# Designing a nanobody against a gammaproteobacterial sulfurtransferase

The target is a sulfurtransferase from Gammaproteobacteria.

Target sequence, possibly one domain of the protein: MTQPEMTRNYTTIELDEDGFLLDPEKWNQELAATLAAHDGLILGEEHRELLLSLRDFYFTHGYAPQERHVCFFHQQDKYCLERLFHDQYREAWRLAGLPNPGEEYKSYM

Starting nanobody, numbered sequentially rather than by an antibody scheme: QVQLQESGGGLVQPGGSLRLSCAASGSTFSSLDMGWYRQPPGKQREWVATIKSDGSINYADSVKGRFAISRDNAKNTVYLQMNDLKPEDTAVYYCNAGGKKMISWGQGTQVTVSS

Backbone model:
Amino acid sequence: MTQPEMTRNYTTIELDEDGFLLDPEKWNQELAATLAAHDGLILGEEHRELLLSLRDFYFTHGYAPQERHVCFFHQQDKYCLERLFHDQYREAWRLAGLPNPGEEYKSYM
Amino acid sequence: QVQLQESGGGLVQPGGSLRLSCAASGSTFSSLDMGWYRQPPGKQREWVATIKSDGSINYADSVKGRFAISRDNAKNTVYLQMNDLKPEDTAVYYCNAGGKKMISWGQGTQVTVSS
């Protein structure tokens, strides 16, 4: 019987052509930090809390929250995701390991 | 597919130095962003340093000034020079590669700094 938190991390994590995680269940804060570091972004506590919030919202409701609602919940300005994630809500979504929004039919993202 | 092979770990006294190497194969190395992560005993894996394909470098605050990351694209190898080692640096060190469609980690190499 092996301890789950002590499992080796010899894992290749596959991304789609846009850099989105293909298997949302493989996400954790370490993967988020790794993806961010490869983009030149060092994740701080504010980033990590927002990413978890995006994941919690999505898995609860099945759609993406509006940026201002997530930001105000965390006592941030209404553009906090753009400000913290290289001017793009979509980058925060990607670092949160959530499904690629893809085509325009996911416009509420 | 990228395969990563770390080497250079070992037992060292505080204040000592070690140089880790990571050989990559199975992809165009010059296009990969390379990095080092570490997992201290009983703790989660944490980022140490990154060297991007364009040569830009970043370090975690805890290692700035003591560690130096570098790459040799001709040898498909990334290095981590670790100086002034401290007991807190004891961990399994993992090489990491980021490509367009994948992120990979190696099997890790143990570094033990024993006082």
């Amino acid at each position: 019987m092996t301890q789950p938190e002590m499992t080796r991390n010899y894992t290749t994590i596959e991304l789609d052509e846009d850099g989105f995680l293909l298997d949302p269940e493989k996400w954790n804060q370490e993967l988020a930090a790794t993806l961010a570091a490869h983009d030149g972004l060092i994740l701080g506590e504010e980033h990590r809390e927002l990413l978890l919030s995006l994941r919690d919202f999505y898995f609860t409701h099945g759609y993406a929250p509006q940026e201002r609602h997530v930001c105000f919940f965390h006592q941030q300005d209404k553009y906090c995701l753009e400000r913290l994630f290289h001017d793009q809500y979509r980058e925060a979504w990607r670092l949160a390991g959530l499904p690629n929004p893809g085509e325009e039919y996911k416009s509420y993202m | 597919q990228v395969q990563l092979q770390e080497s250079g770990g070992g037992l060292v006294q505080p204040g000592g130095s070690l140089r880790l190497s990571c050989a990559a194969s199975g992809s165009t190395f010059s296009s990969l962003d390379m990095g080092w992560y570490r997992q201290p005993p009983g703790k989660q894996r944490e980022w140490v340093a990154t060297i991007k394909s364009d040569g830009s470098i970043n370090y975690a605050d805890s290692v700035k000034g003591r560690f130096a990351i570098s790459r040799d694209n001709a040898k498909n190898t990334v290095y981590l020079q670790m100086n002034d080692l401290k007991p807190e640096d004891t961990a399994v060190y993992y090489c990491n590669a980021g490509g367009k469609k994948m992120i990979s980690w190696g099997q890790g190499t143990q570094v033990t700094v024993s006082s």

All structures and binding changes here are computed predictions, not laboratory measurements.

## CDR2 and the CDR3 strand

The binder bearing K52R/S104T is predicted to outperform the starting design. In CDR2, Lys52 hydrogen-bonds to the backbone of target His38, whereas the broader Arg52 lies against target His38, Asp39 and Gly40. In CDR3, Thr104 keeps serine's hydrogen bond to target Thr12 and adds one to the target Thr11 backbone. Binder Thr50 and Asn58 also settle against the target. Either change could be responsible, and both enter the parent sequence, the best design so far, on which each new variant is built.

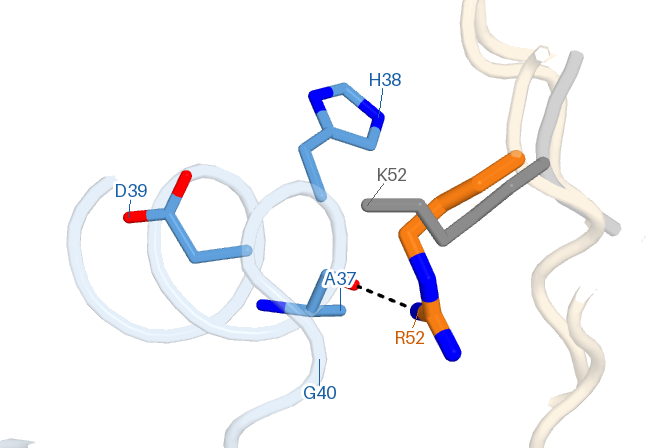
K52R beside target Ala37, His38, Asp39 and Gly40, with the old side chain gray, the new one orange and target residues blue. These views use one predicted model apiece and draw its polar contacts as dashes; the discussion ignores those that don't recur across predictions.

Computationally, the binder carrying A97Y/K101F binds less well than the parent sequence. Both changes are in CDR3. Tyr97, like alanine, only grazes target His38. Phe101 retains the backbone hydrogen bond with target Leu15 and extends its packing from target Glu17 to Asp16. These contacts do not explain the decline, and neither change is kept.

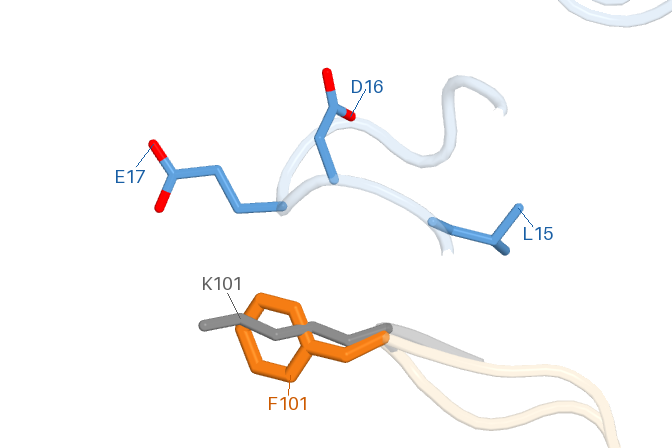
K101F beside target Leu15, Asp16 and Glu17.

The predicted interaction of the R52H/I103V variant loses strength against the parent sequence. His52 hydrogen-bonds to the backbone of target Ala37 and His38 but gives up arginine's contact with Asp39 and Gly40. In CDR3, Val103 still pairs its backbone with target Ile13, yet loses isoleucine's packing against target Leu15, Thr34, Leu35 and His38. Valine is one carbon shorter and may leave this largely hydrophobic pocket underfilled.

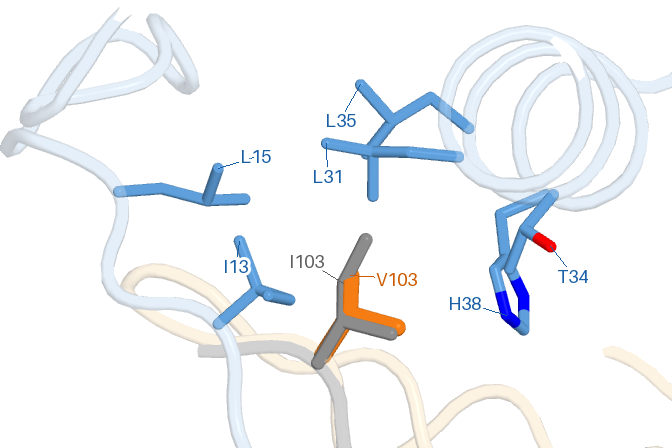
I103V among target Ile13, Leu15, Leu31, Thr34, Leu35 and His38.

Against the parent sequence, G98A/I103P is predicted to make a far poorer binder. No reliable bound arrangement emerges, so there are no new contacts to read. In the parent, CDR3 residue Gly98 only brushes target His38, while Ile103 pairs with the strand at target Ile13. Proline has no backbone NH to donate and fits poorly within strands, which makes it the likelier culprit.

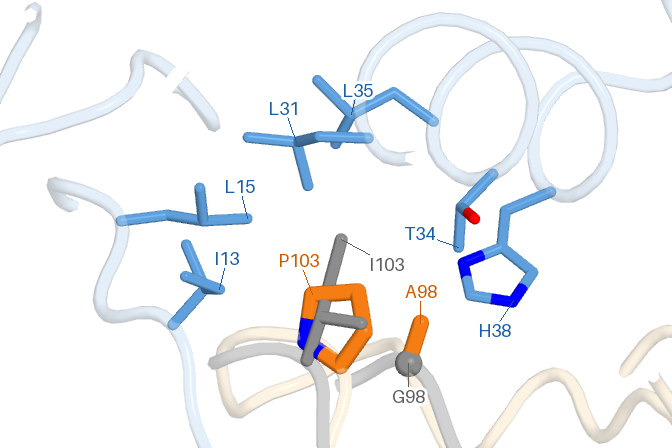
I103P/G98A laid onto the earlier design's pose, with target Ile13, Leu15, Leu31, Thr34, Leu35 and His38.

The binder bearing R52M/A97T is expected to fall far short of the parent sequence. It too cannot be placed on the target with confidence. Methionine is long but lacks the charged, hydrogen-bonding tip of Arg52, which lies near target Asp39. Ala97 has little target contact to lose, so any harm from threonine might come through the shape of CDR3. The two effects cannot be separated.

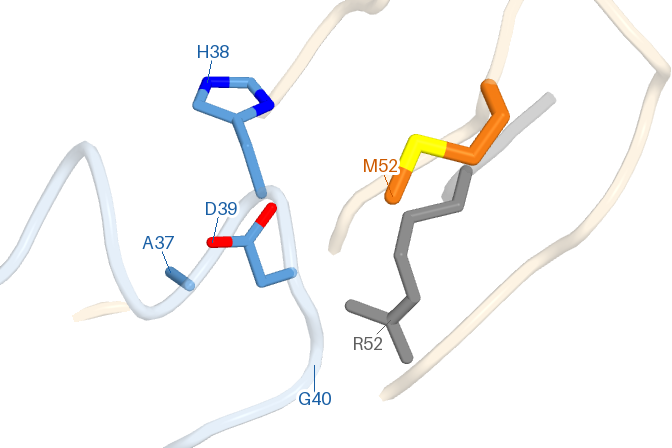
R52M beside target Ala37, His38, Asp39 and Gly40.

In the modelling, the binder carrying M102E/I103L compares favorably with the parent sequence. Met102 only skims the target strand, whereas Glu102 rests on target Thr12. Leu103 preserves the backbone bond with target Ile13 and the packing on Leu15, Thr34 and Leu35, though not on His38. Leucine has isoleucine's size but branches farther from the backbone, which may suit the pocket. Binder Trp105 gains packing on target Thr11, while binder Thr104 loses its hydrogen bond to target Thr12. Both changes join the parent sequence.

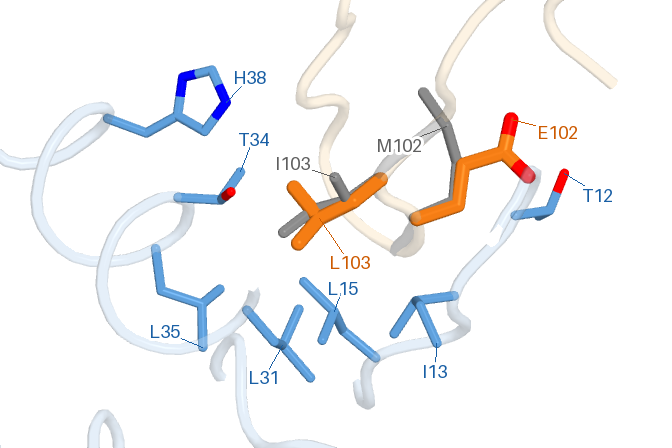
I103L/M102E with target Thr12, Ile13, Leu15, Leu31, Thr34, Leu35 and His38.

## The flanks of the target helix

The modelled interaction of the N58Q/K101S variant is weaker than that of the parent sequence. In CDR2, the longer Gln58 keeps asparagine's contact with target Ile42 and reaches the Gly40 backbone with a hydrogen bond. Ser101 holds its backbone bond with target Leu15 but no longer packs on Glu17, and binder Leu103 slips off target Leu15. Serine may be too short for this acidic loop, and the new hydrogen bond at 58 does not rescue the variant.

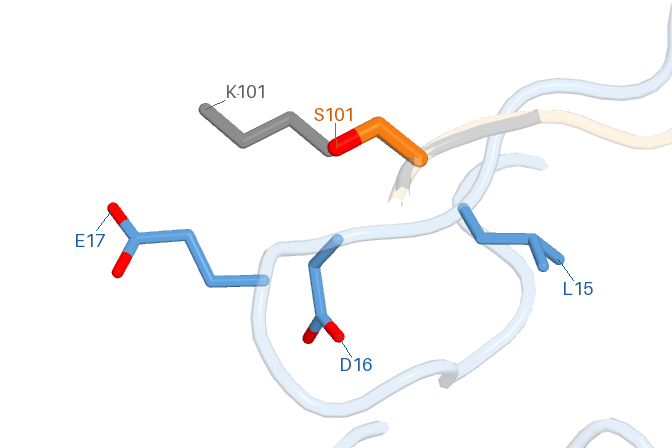
K101S beside target Leu15, Asp16 and Glu17.

Against the parent sequence, D33H/T104I is predicted to leave binding about unchanged. In CDR1, His33 packs on target His38 just as aspartate does. Ile104 rests on target Thr12, which Thr104 by now only grazes, but framework residues Gln39, Arg45 and Trp47 each lose a target contact. Gains and losses may cancel, and the parent sequence stays as it is.

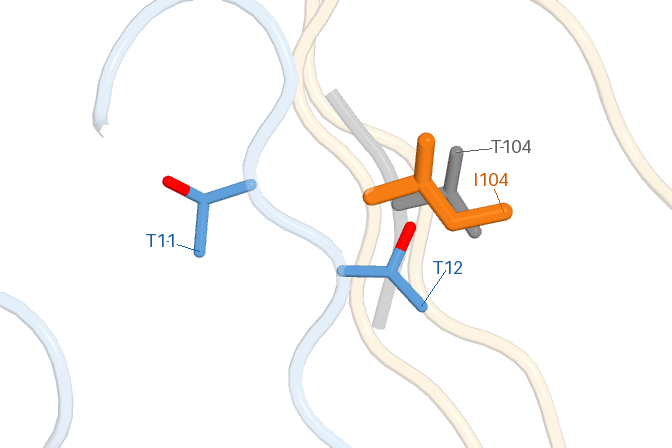
T104I beside target Thr11 and Thr12.

The binder bearing R52G/E102K is predicted to underperform the parent sequence by a wide margin. Lys102 keeps the packing on target Thr12 and adds a salt bridge to target Glu14. Gly52, however, loses arginine's packing on target His38 and its hydrogen bond to the Ala37 backbone, and binder Leu103 leaves target Thr34. An exposed salt bridge competes with water and probably cannot repay the lost grip on the helix.

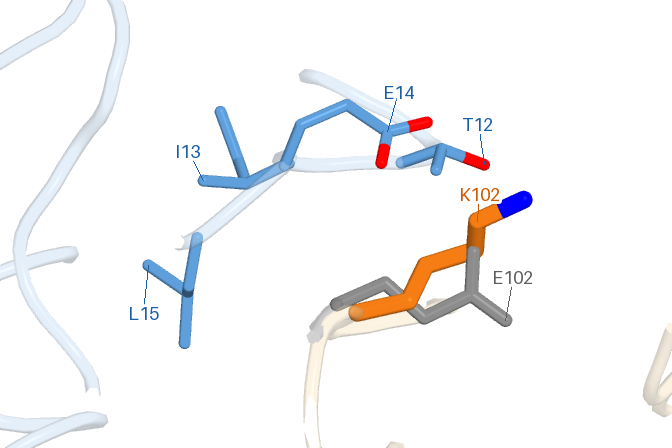
E102K beside target Thr12, Ile13, Glu14 and Leu15.

## The surroundings of binder residue 103

Computationally, the binder carrying N58H/L103V binds much less well than the parent sequence. His58 adds target Gly40 to the existing contact with Ile42. Val103 again keeps the backbone pairing with target Ile13 while losing the packing on Leu15, Thr34 and Leu35. Seeing the same loss alongside a different second change strengthens the inference that valine is too short here.

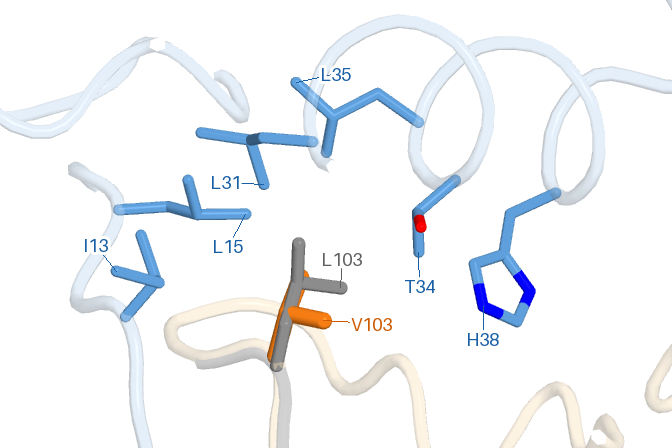
L103V among target Ile13, Leu15, Leu31, Thr34, Leu35 and His38.

The interaction made by the G98R/L103R variant is predicted to lose a great deal of strength against the parent sequence. No dependable complex is found. Arg103 would bring a charge where leucine meets target Leu15 and Leu35, and burying an unpaired charge is costly. Arg98 would add another near target His38, where glycine makes only slight contact. Either could disrupt the fit.

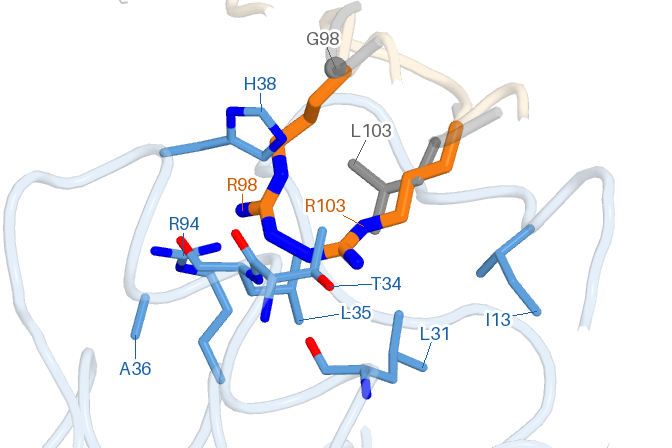
L103R/G98R laid onto the earlier design's pose, with target Ile13, Leu31, Thr34, Leu35, Ala36, His38 and Arg94.

Against the parent sequence, Y59K/L103E is expected to give a far poorer binder. Its position on the target is again uncertain. Tyr59, in CDR2, has no lasting target contact in the parent, so suspicion falls mainly on the carboxylate that replaces Leu103. Together with the arginine variant, this suggests that the pocket disfavors charge of either sign.

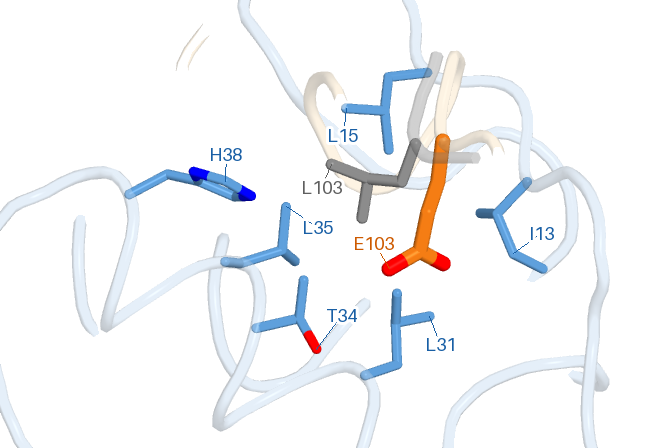
L103E laid onto the earlier design's pose, with target Ile13, Leu15, Leu31, Thr34, Leu35 and His38.

## Target His38 and the acidic loop

The binder bearing D33N/K101Y is predicted to do better than the parent sequence. Asn33 keeps the packing on target His38 while removing a negative charge near an acidic surface. Tyr101 retains lysine's backbone bond with target Leu15 and covers Asp16 as well as Glu17. Binder Lys100 now meets target Glu17, and binder Trp105 reaches target Leu31. Phe101 makes the same contacts as tyrosine in a poorer variant, so the ring alone does not explain the gain; the hydroxyl or the accompanying changes may matter. Both changes enter the parent sequence.

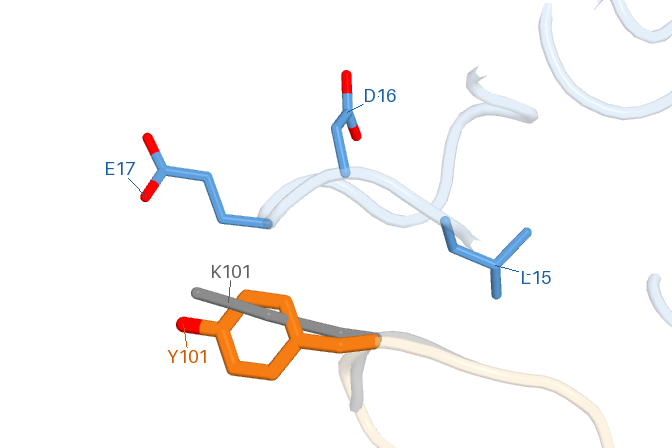
K101Y beside target Leu15, Asp16 and Glu17.

In the modelling, the binder carrying N58D/G98D compares very unfavorably with the parent sequence. Asp58 still packs on target Ile42, and Asp98 makes firmer contact with target His38 than glycine does. Yet the new contacts of binder Lys100 and Trp105 disappear. Adding two carboxylates near a surface that carries target Asp16, Glu17 and Asp39 plausibly causes repulsion.

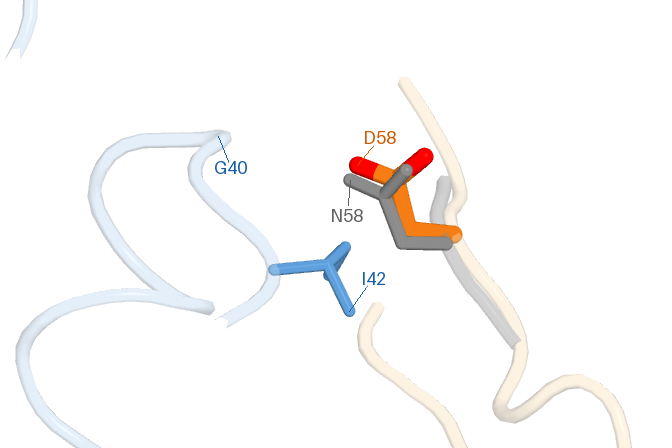
N58D beside target Gly40 and Ile42.

The predicted interaction of the R52K/Y101R variant is much weaker than that of the parent sequence. Lys52 packs on target His38 but loses arginine's contact with Gly40 and its bond to the Ala37 backbone. Arg101 forms a salt bridge with target Glu17 while uncovering Asp16, and binder Lys100 and Trp105 again lose their added contacts. Keeping a positive charge at 52 and adding one at 101 is apparently no substitute for the lost fit.

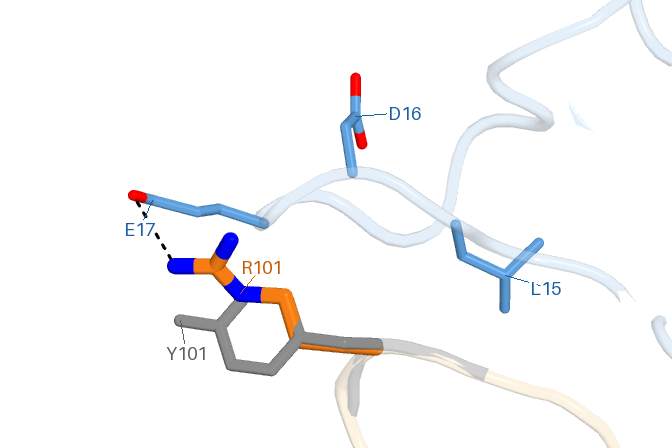
Y101R beside target Leu15, Asp16 and Glu17.

Against the parent sequence, N33D/T104L is predicted to make a poorer binder. Asp33 packs on target His38 as asparagine does, and Leu104 rests on target Thr12 more firmly than threonine, but binder Trp105 loses target Leu31. The result fits a preference for an uncharged residue at 33, although Leu104 could also be the cause.

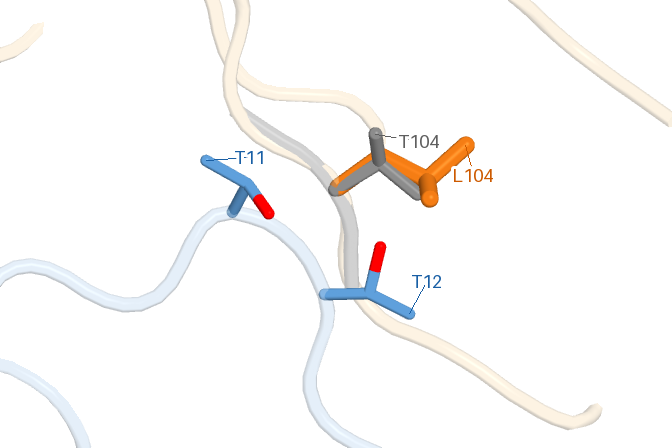
T104L beside target Thr11 and Thr12.

The binder bearing N96H/K100V is expected to perform far below the parent sequence. In CDR3, His96 keeps asparagine's hydrogen bond to target His38 and adds packing on His38 and Thr34, while binder Leu103 loses target Thr34. The ring may be crowding its neighbor. Val100 only brushes the acidic loop, giving up lysine's contact with target Glu17 along with its complementary charge.

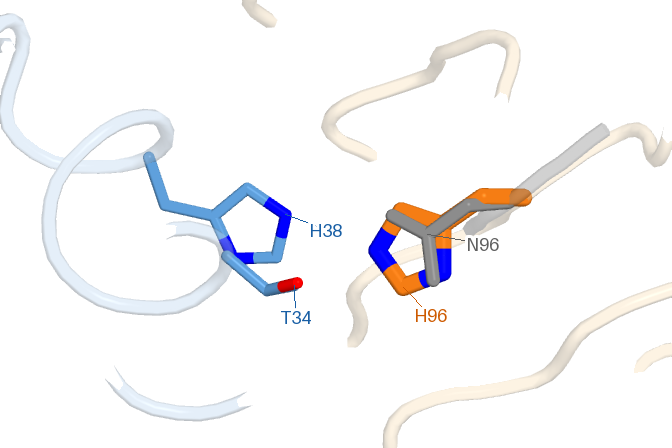
N96H beside target Thr34 and His38.

Computationally, the binder carrying S56I/G98L binds more favorably than the parent sequence. Neither serine nor isoleucine at CDR2 position 56 makes lasting contact with the target. Leu98 packs on target His38, which glycine only grazes, and binder Arg52 gains a hydrogen bond to that residue's backbone. Framework residues Tyr37, Gln39 and Arg45 give up some contacts. Uncharged bulk against the histidine ring is the likelier source of the gain, though no variant isolates it. Both changes are kept.

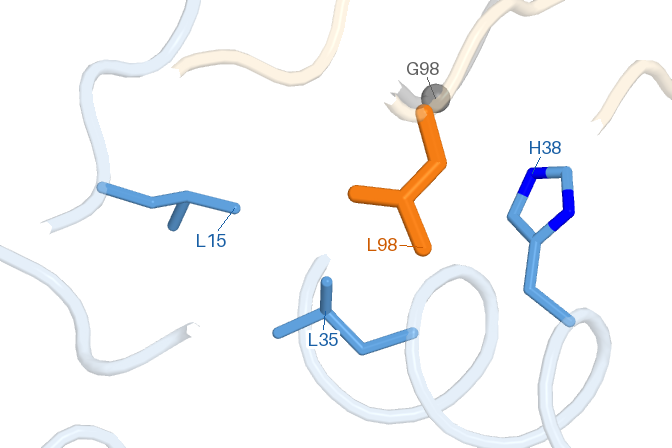
G98L beside target Leu15, Leu35 and His38.

## The interface as a whole

The best design carries D33N/K52R/S56I/G98L/K101Y/M102E/I103L/S104T. It is predicted to bind far better than the starting nanobody, and its interface is modelled with confidence.

Final sequence: QVQLQESGGGLVQPGGSLRLSCAASGSTFSSLNMGWYRQPPGKQREWVATIRSDGIINYADSVKGRFAISRDNAKNTVYLQMNDLKPEDTAVYYCNALGKYELTWGQGTQVTVSS

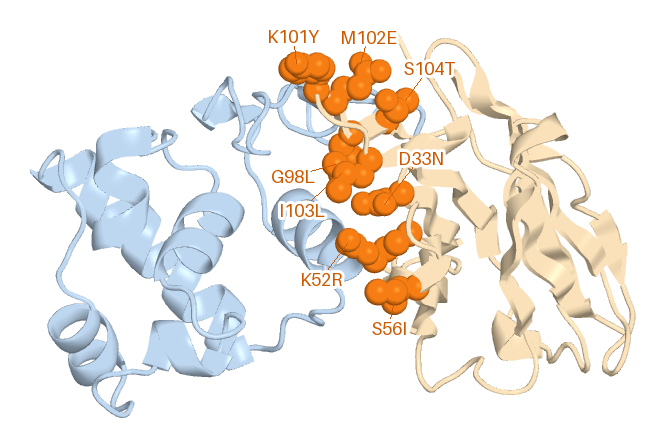
The whole final complex, with the target pale blue, the binder pale orange and side chains that differ from the start as orange spheres.

The predictions favor a CDR3 that runs along the target as a strand, with the backbones of binder Tyr101, Leu103 and Trp105 bonded to target Leu15, Ile13 and Thr11. Position 103 appears to need a hydrophobic side chain that reaches target Thr34 and Leu35, such as leucine or isoleucine. Every variant with valine, proline or a charge there fares worse.

Around target His38, the predictions favor arginine at binder position 52, a compact hydrogen-bonding asparagine at 96, and uncharged packing from Asn33 and Leu98. At the acidic loop they favor binder Lys100 and Tyr101 against target Glu17. The framework supplies the rest, with binder Tyr37 on target Thr34, binder Trp47 on target Ala37 and Ile42, and a salt bridge from binder Arg45 to target Glu30; these positions are never varied.

Because all changes come in pairs, each preference is an inference. On that evidence, the predictions argue against replacing binder Arg52, Asn58 or Ala97, putting a charge at 98, or giving up close packing for a new salt bridge.